Researcher: The target is the putative N-acetyltransferase YsnE from Alphaproteobacteria: MIEIHEADPTSDALRPLIEAHFAHGEAAGPAESNHTMDAQALAAEGIRFWAMFEDGQPVGCGALKALPDGTAEVKSVHIISKVRGRGLARQMMNHLTDEAGIQGVAALVLETGSEHLPEYAAARKLYERLGYSYCGPIFGYEDDPNSAFMRLALEPRK

The starting design is an 85-residue minibinder: MRRFEIPPEIRRELLELAAEAGGSPAQRVPMSPEVLAYARSIFEEARAEGDHSRHIPVELDGYRFMFEKSPFGRVSLDVSRLPAQ

In silico complex, binder last:
């Protein structure tokens, strides 16, 4: 049973999930990094965070950060490797889209790896299939050769 | 919380950003090339000490400047007002 709930990213129950998320894509360091500040950043005012549970076990997460221009940034979408390939990232993205619509957000924006990072091709294709189009940098971000930015305009809420 | 030195010109720019952003809730602000270079330098310093956190807070004059470095190399800055104690 897959369930998605708004959750506290600083909780002990979510610590392994959060640490795996923030360690993803980093080269192994000489010691395990402390990600306490990263978890606290996800709990900041203006950010809504959800965790995905399978049979009560945390298996994924995602967040929305409100931006000054009336958009929201999709951040911290992560599915643990054990359960990848089951459409769970799409399920989390659909949840975030539904919540953004309820919240009255004009559009969703996100950052992902550009074509210079072939390992992000699957993520780019997922976002394309969800209706995202490529765009310029998100509010306050600079261009970077390794970043691609994408946007999904939302219809007015029902 | 780790302390990082703040050069006088960076201090001035950060306080100008805080004055414009208002401070509640945290607001994404653009960075000048000088502030961006400062942000990259504090992440390099943290990494040299084994800290791979993607977020570094710098607190100054009742504000929090939260720097974030993405896995793609992009850096951003949010500013907020610290609660009164």

What is the site like?

Modeller: It mixes charged and nonpolar patches. Binder residues 52 to 57 lie against the target's Phe22, Met37 and Asp38. Binder Arg28 reaches target Glu73 and Phe139, binder Glu68 and Asp78 pair with target Lys75 and Lys65, and binder Phe72 sits by target Glu111, Leu117 and Tyr120. All structures and binding outcomes here are computational estimates, not measurements.

Researcher: What does His52Phe do?

Modeller: It ranks about the same as the start. In this binder loop, histidine makes a backbone hydrogen bond to target Ser33, whereas phenylalanine rests against target Gly29 and Pro30. Trading a polar contact for packing seems an even exchange, and His52 stays.

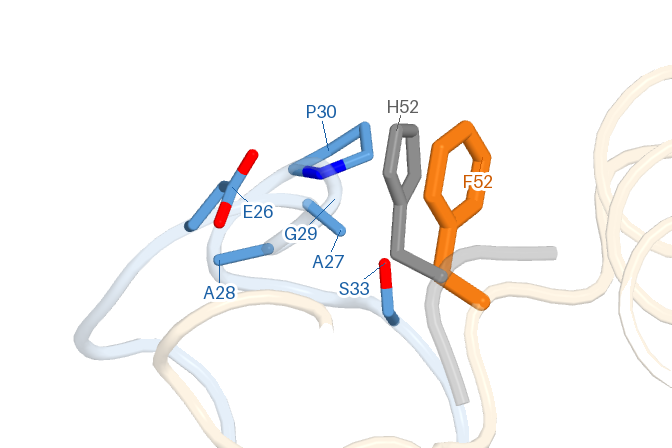
His52Phe, with the old side chain in gray, the new one in orange, and target residues including Gly29, Pro30 and Ser33 in blue. Throughout, dashed lines are the polar contacts of just the one model drawn; the description keeps to bonds found in a majority of the models.

Researcher: And Arg54Pro, in the same loop?

Modeller: Predicted binding is essentially unchanged. Arginine hydrogen-bonds to the backbone of target Phe22 and uses its own backbone to bond to target Asp38. Proline, which has no amide hydrogen, loses these bonds but packs against both residues, perhaps compensating. It is not kept.

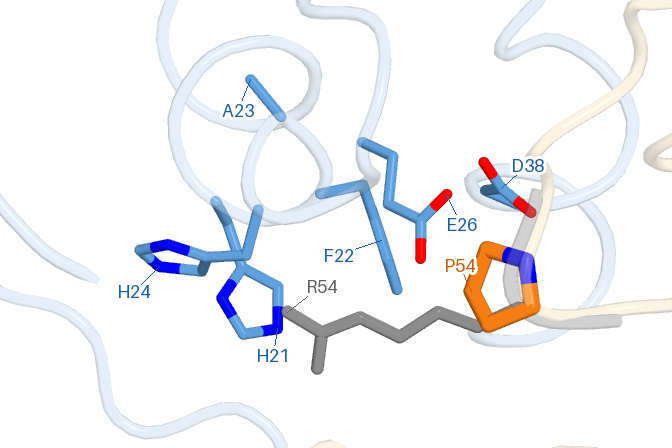
Arg54Pro beside target Phe22 and Asp38.

Researcher: How does Lys69Tyr fare?

Modeller: It ranks level with the start. Neither side chain at this third-strand position touches the target consistently. Binder His52 picks up packing against target Pro30, to no evident benefit, so the start remains the working design.

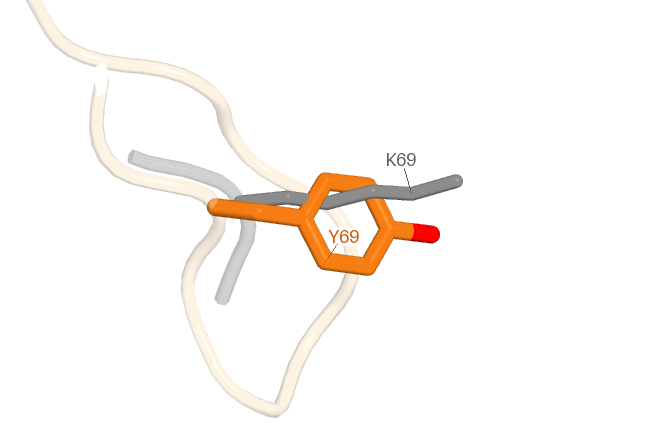
Lys69Tyr, with no target residue near enough to be drawn.

Researcher: What about Ala26Gly/Pro30Arg?

Modeller: This mutant is predicted to bind more tightly. Ala26, in the binder's first strand, has no lasting contact, but glycine there makes a backbone hydrogen bond to target Lys65. In the following loop, Pro30 only grazes target Gly140, while arginine lies against target Phe139. Binder Gln27 also gains contact with target Pro68, and binder Arg28 no longer holds its charge close to that of target Lys65. Greater backbone freedom may let the strand settle, though neither substitution can be credited alone. Both enter the working design.

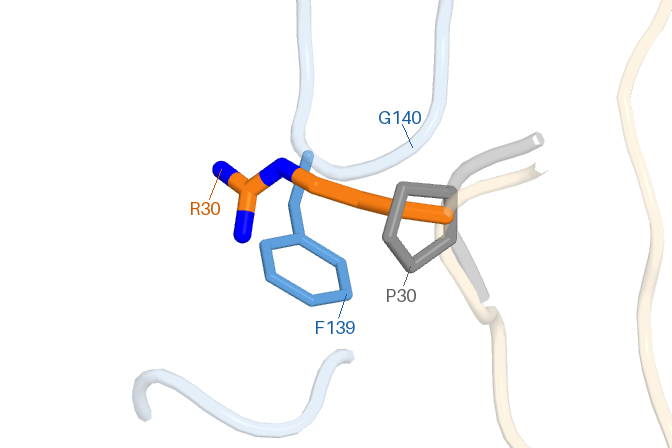
Pro30Arg beside target Phe139 and Gly140.

Researcher: What happens with Arg74Gly, in the fourth strand?

Modeller: It brings a predicted gain. Arginine forms a salt bridge with target Glu111 and a hydrogen bond with Tyr141, but sits near the target's positive Lys75. Glycine bonds to Glu111 through its backbone. Binder Ser70 now bonds to Glu111 too, and the backbone of binder Phe72 to target Ser147, although binder Arg40 loses its salt bridge with target Glu142. Relief from crowding and repulsion may outweigh the lost ion pairs. Gly74 is carried forward.

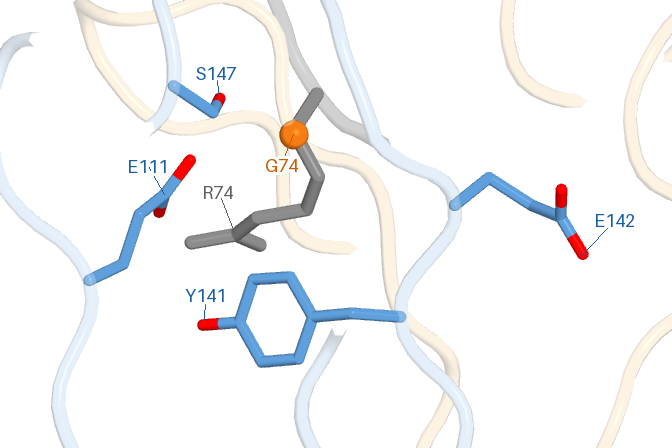
Arg74Gly among target Glu111, Tyr141, Glu142 and Ser147.

Researcher: And Glu68Ile, in the third strand?

Modeller: The ranking hardly moves. Glutamate's salt bridge with target Lys75 disappears, and isoleucine only brushes that lysine. The pair may contribute little overall, since charged groups give up favorable contacts with water to meet. Glu68 stays.

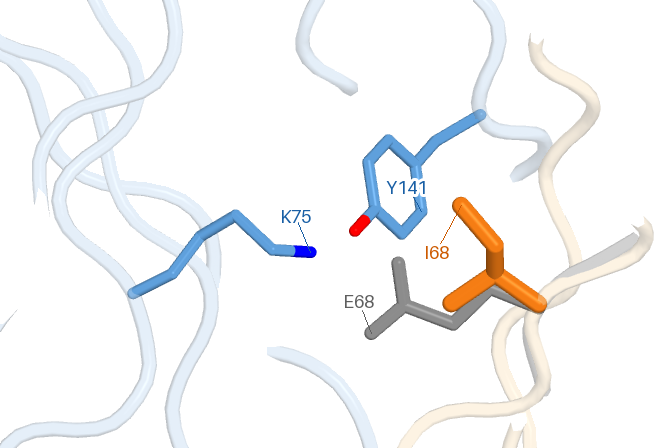
Glu68Ile near target Lys75 and Tyr141.

Researcher: How does Arg54Tyr/Met66Lys compare?

Modeller: It is predicted to bind far more weakly. In the working design, binder Arg54 hydrogen-bonds to the backbone of target His21, Phe22 and His24. Tyrosine loses those bonds while still touching Phe22. In the binder's third strand, Met66 packs against target Met37, whereas lysine shifts to target Ala41. Putting a charge on that nonpolar surface could be costly, but this mutant alone cannot separate the substitutions. Neither is kept.

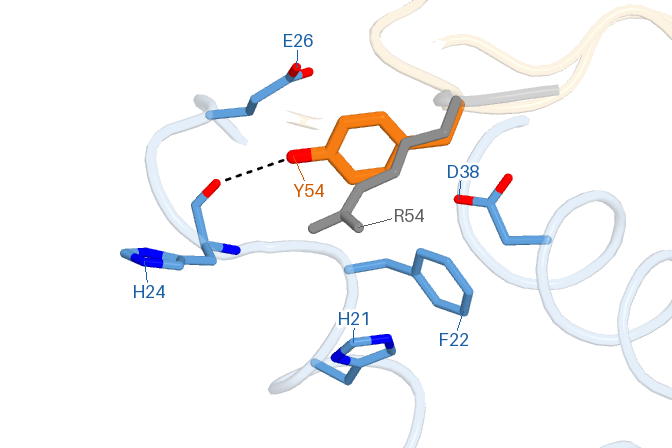
Arg54Tyr beside target His21, Phe22, His24 and Asp38.

Researcher: What does Gln27Met do?

Modeller: It makes no appreciable predicted difference. Both side chains lie against target Pro68 from the first strand, so a more hydrophobic one apparently adds little. The working design retains Gln27.

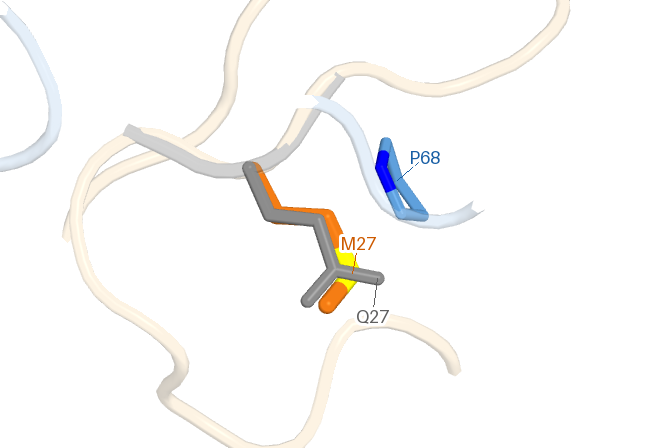
Gln27Met next to target Pro68.

Researcher: What about Gly74His?

Modeller: That ranks worse. Histidine packs against target Tyr141 and Glu142 and bonds to the latter's backbone, but glycine's bond to target Glu111 is gone. Binder Leu36 also loses contact with Glu142, and hydrogen bonds from binder Arg54 to target His21 and binder Phe72 to target Ser147 disappear. A bulky ring may nudge the binder out of position. Gly74 stays.

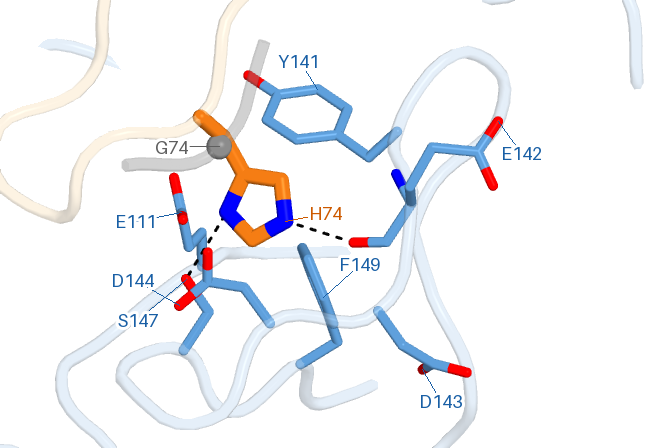
Gly74His among target Glu111, Tyr141, Glu142 and Ser147.

Researcher: And Arg54Tyr by itself?

Modeller: It ranks on a par with the working design and is not adopted. Tyrosine gives up arginine's bonds to target His21 and His24, keeps those to Phe22 and Asp38, and adds packing against His35 and Asp38. This points to Met66Lys as the likely source of the earlier large loss, either alone or in combination with the tyrosine.

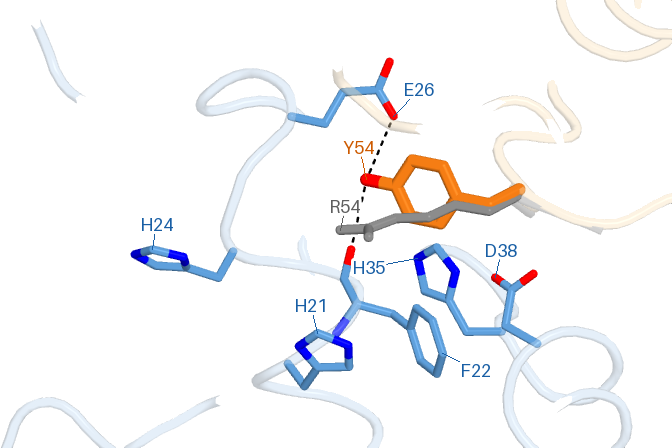
Arg54Tyr with target Phe22, His35 and Asp38.

Researcher: How does Phe72Val fare?

Modeller: Tighter binding is predicted. From the loop between the binder's third and fourth strands, valine keeps phenylalanine's packing against target Glu111, Gly113, Leu117, Tyr120 and Ser147. It loses the contact with target Thr112 and the backbone bond to Ser147. A compact hydrophobic group may fit more comfortably, though the contacts alone do not explain the gain. Val72 joins the working design.

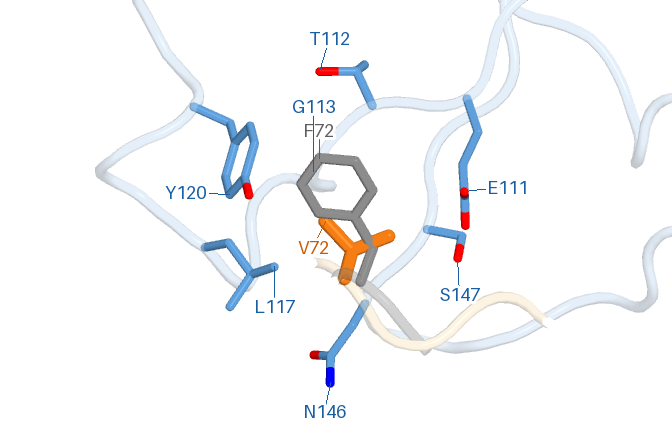
Phe72Val among target Glu111, Gly113, Leu117, Tyr120 and Ser147.

Researcher: What happens with Gly74Asn?

Modeller: The prediction is about the same. Asparagine replaces the bond to target Glu111 with bonds to target Ser147 and the Glu142 backbone, and rests against Tyr141. Meanwhile, binder Arg54 loses its bonds to the backbone of target His21, Phe22 and His24. With Val72 present, a modest polar side chain seems able to offset what it disturbs. Gly74 remains.

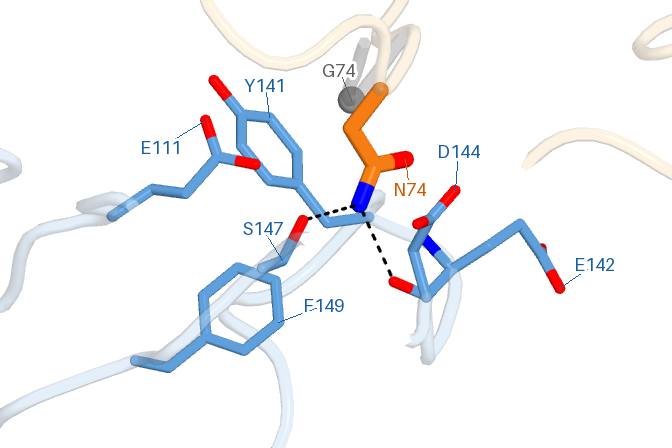
Gly74Asn near target Glu111, Tyr141, Glu142 and Ser147.

Researcher: And Arg30Gln?

Modeller: There is no clear predicted gain or loss. Arginine's packing against target Phe139 gives way to hydrogen bonds with target Glu142 and the Gly140 backbone. This loop position therefore seems not to need a positive charge, although Arg30 stays.

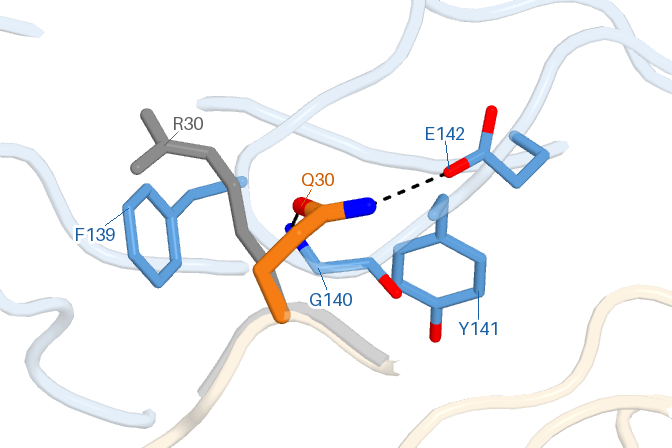
Arg30Gln beside target Phe139, Gly140 and Glu142.

Researcher: What does Arg54Gln do?

Modeller: It leaves the ranking much as it is. Glutamine loses arginine's bonds to the target backbone but keeps the packing against target Phe22 and its own backbone bond to target Asp38. As with proline and tyrosine, arginine's side-chain bonds look dispensable. The working design is unchanged.

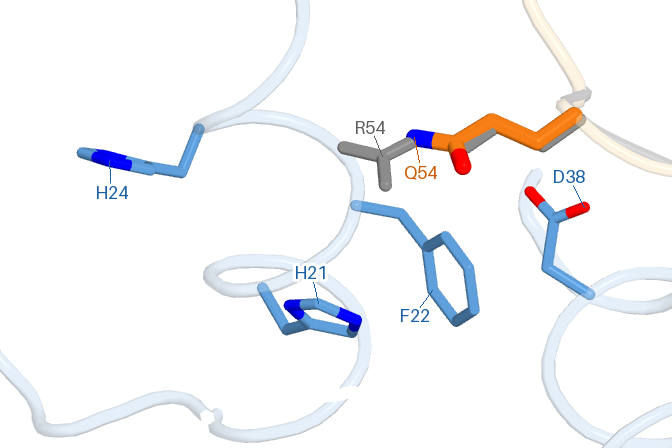
Arg54Gln with target His21, Phe22, His24 and Asp38.

Researcher: How does Arg28Asn compare?

Modeller: It gives a large predicted loss. From the first strand, arginine forms a salt bridge with target Glu73 and packs along Lys65, Leu67, Pro68, Phe139 and Gly140. Asparagine keeps the Leu67 contact and a bond to the Phe139 backbone, and bonds to Lys65, but loses the salt bridge and the other packing. Binder Gly26, Gln27 and Arg30 lose their contacts too, suggesting that arginine's reach and charge anchor the whole segment. Arg28 stays.

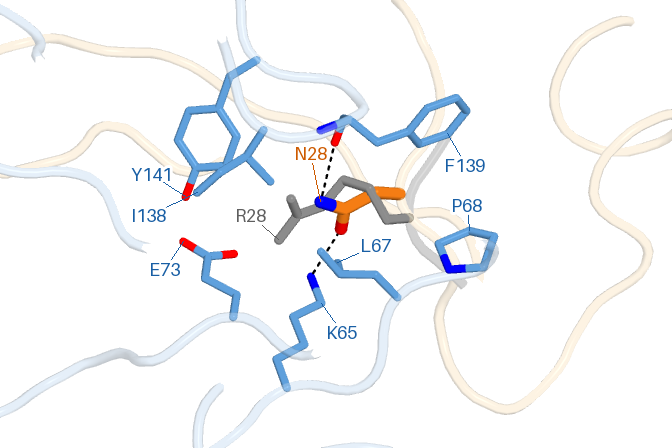
Arg28Asn among target Lys65, Leu67, Pro68, Glu73 and Phe139.

Researcher: Which design ranks best overall?

Modeller: The one carrying Ala26Gly/Pro30Arg/Phe72Val/Arg74Gly, which ranks far better than the start and has a confidently predicted interface: MRRFEIPPEIRRELLELAAEAGGSPGQRVRMSPEVLAYARSIFEEARAEGDHSRHIPVELDGYRFMFEKSPVGGVSLDVSRLPAQ

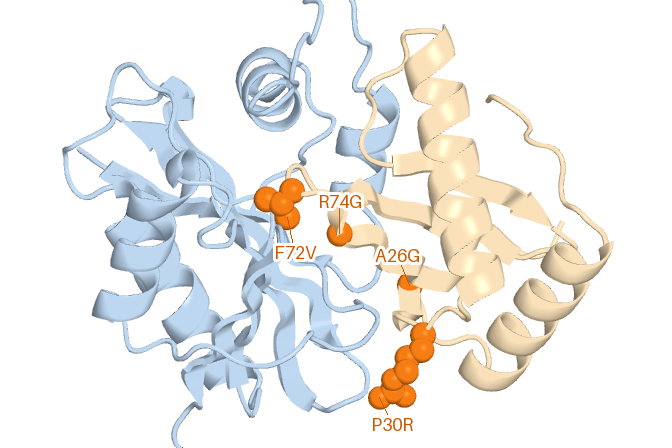
The final complex, with the target in pale blue, the binder in pale orange, and side chains that differ from the start as orange spheres.

Researcher: So what does this target want from a binder?

Modeller: The predictions favor a long, positive arginine at binder position 28, reaching target Glu73, and probably a nonpolar side chain at 66 against target Met37. They prefer compact valine to phenylalanine at 72, and glycine at 74 beside target Glu111, with asparagine tolerated. Binder Gly26 and Arg30 help as a pair, though glutamine serves equally at 30.

Binder positions 27, 52, 54, 68 and 69 accept the replacements tried, and every variant at 54 still touches target Phe22. Binder Ser53 and His55 bond to target Asp38, and binder Asp78 pairs with target Lys65, but their importance is untested. The predictions argue against shortening Arg28 to asparagine, placing bulky arginine or histidine at 74 and, less certainly, putting lysine at 66.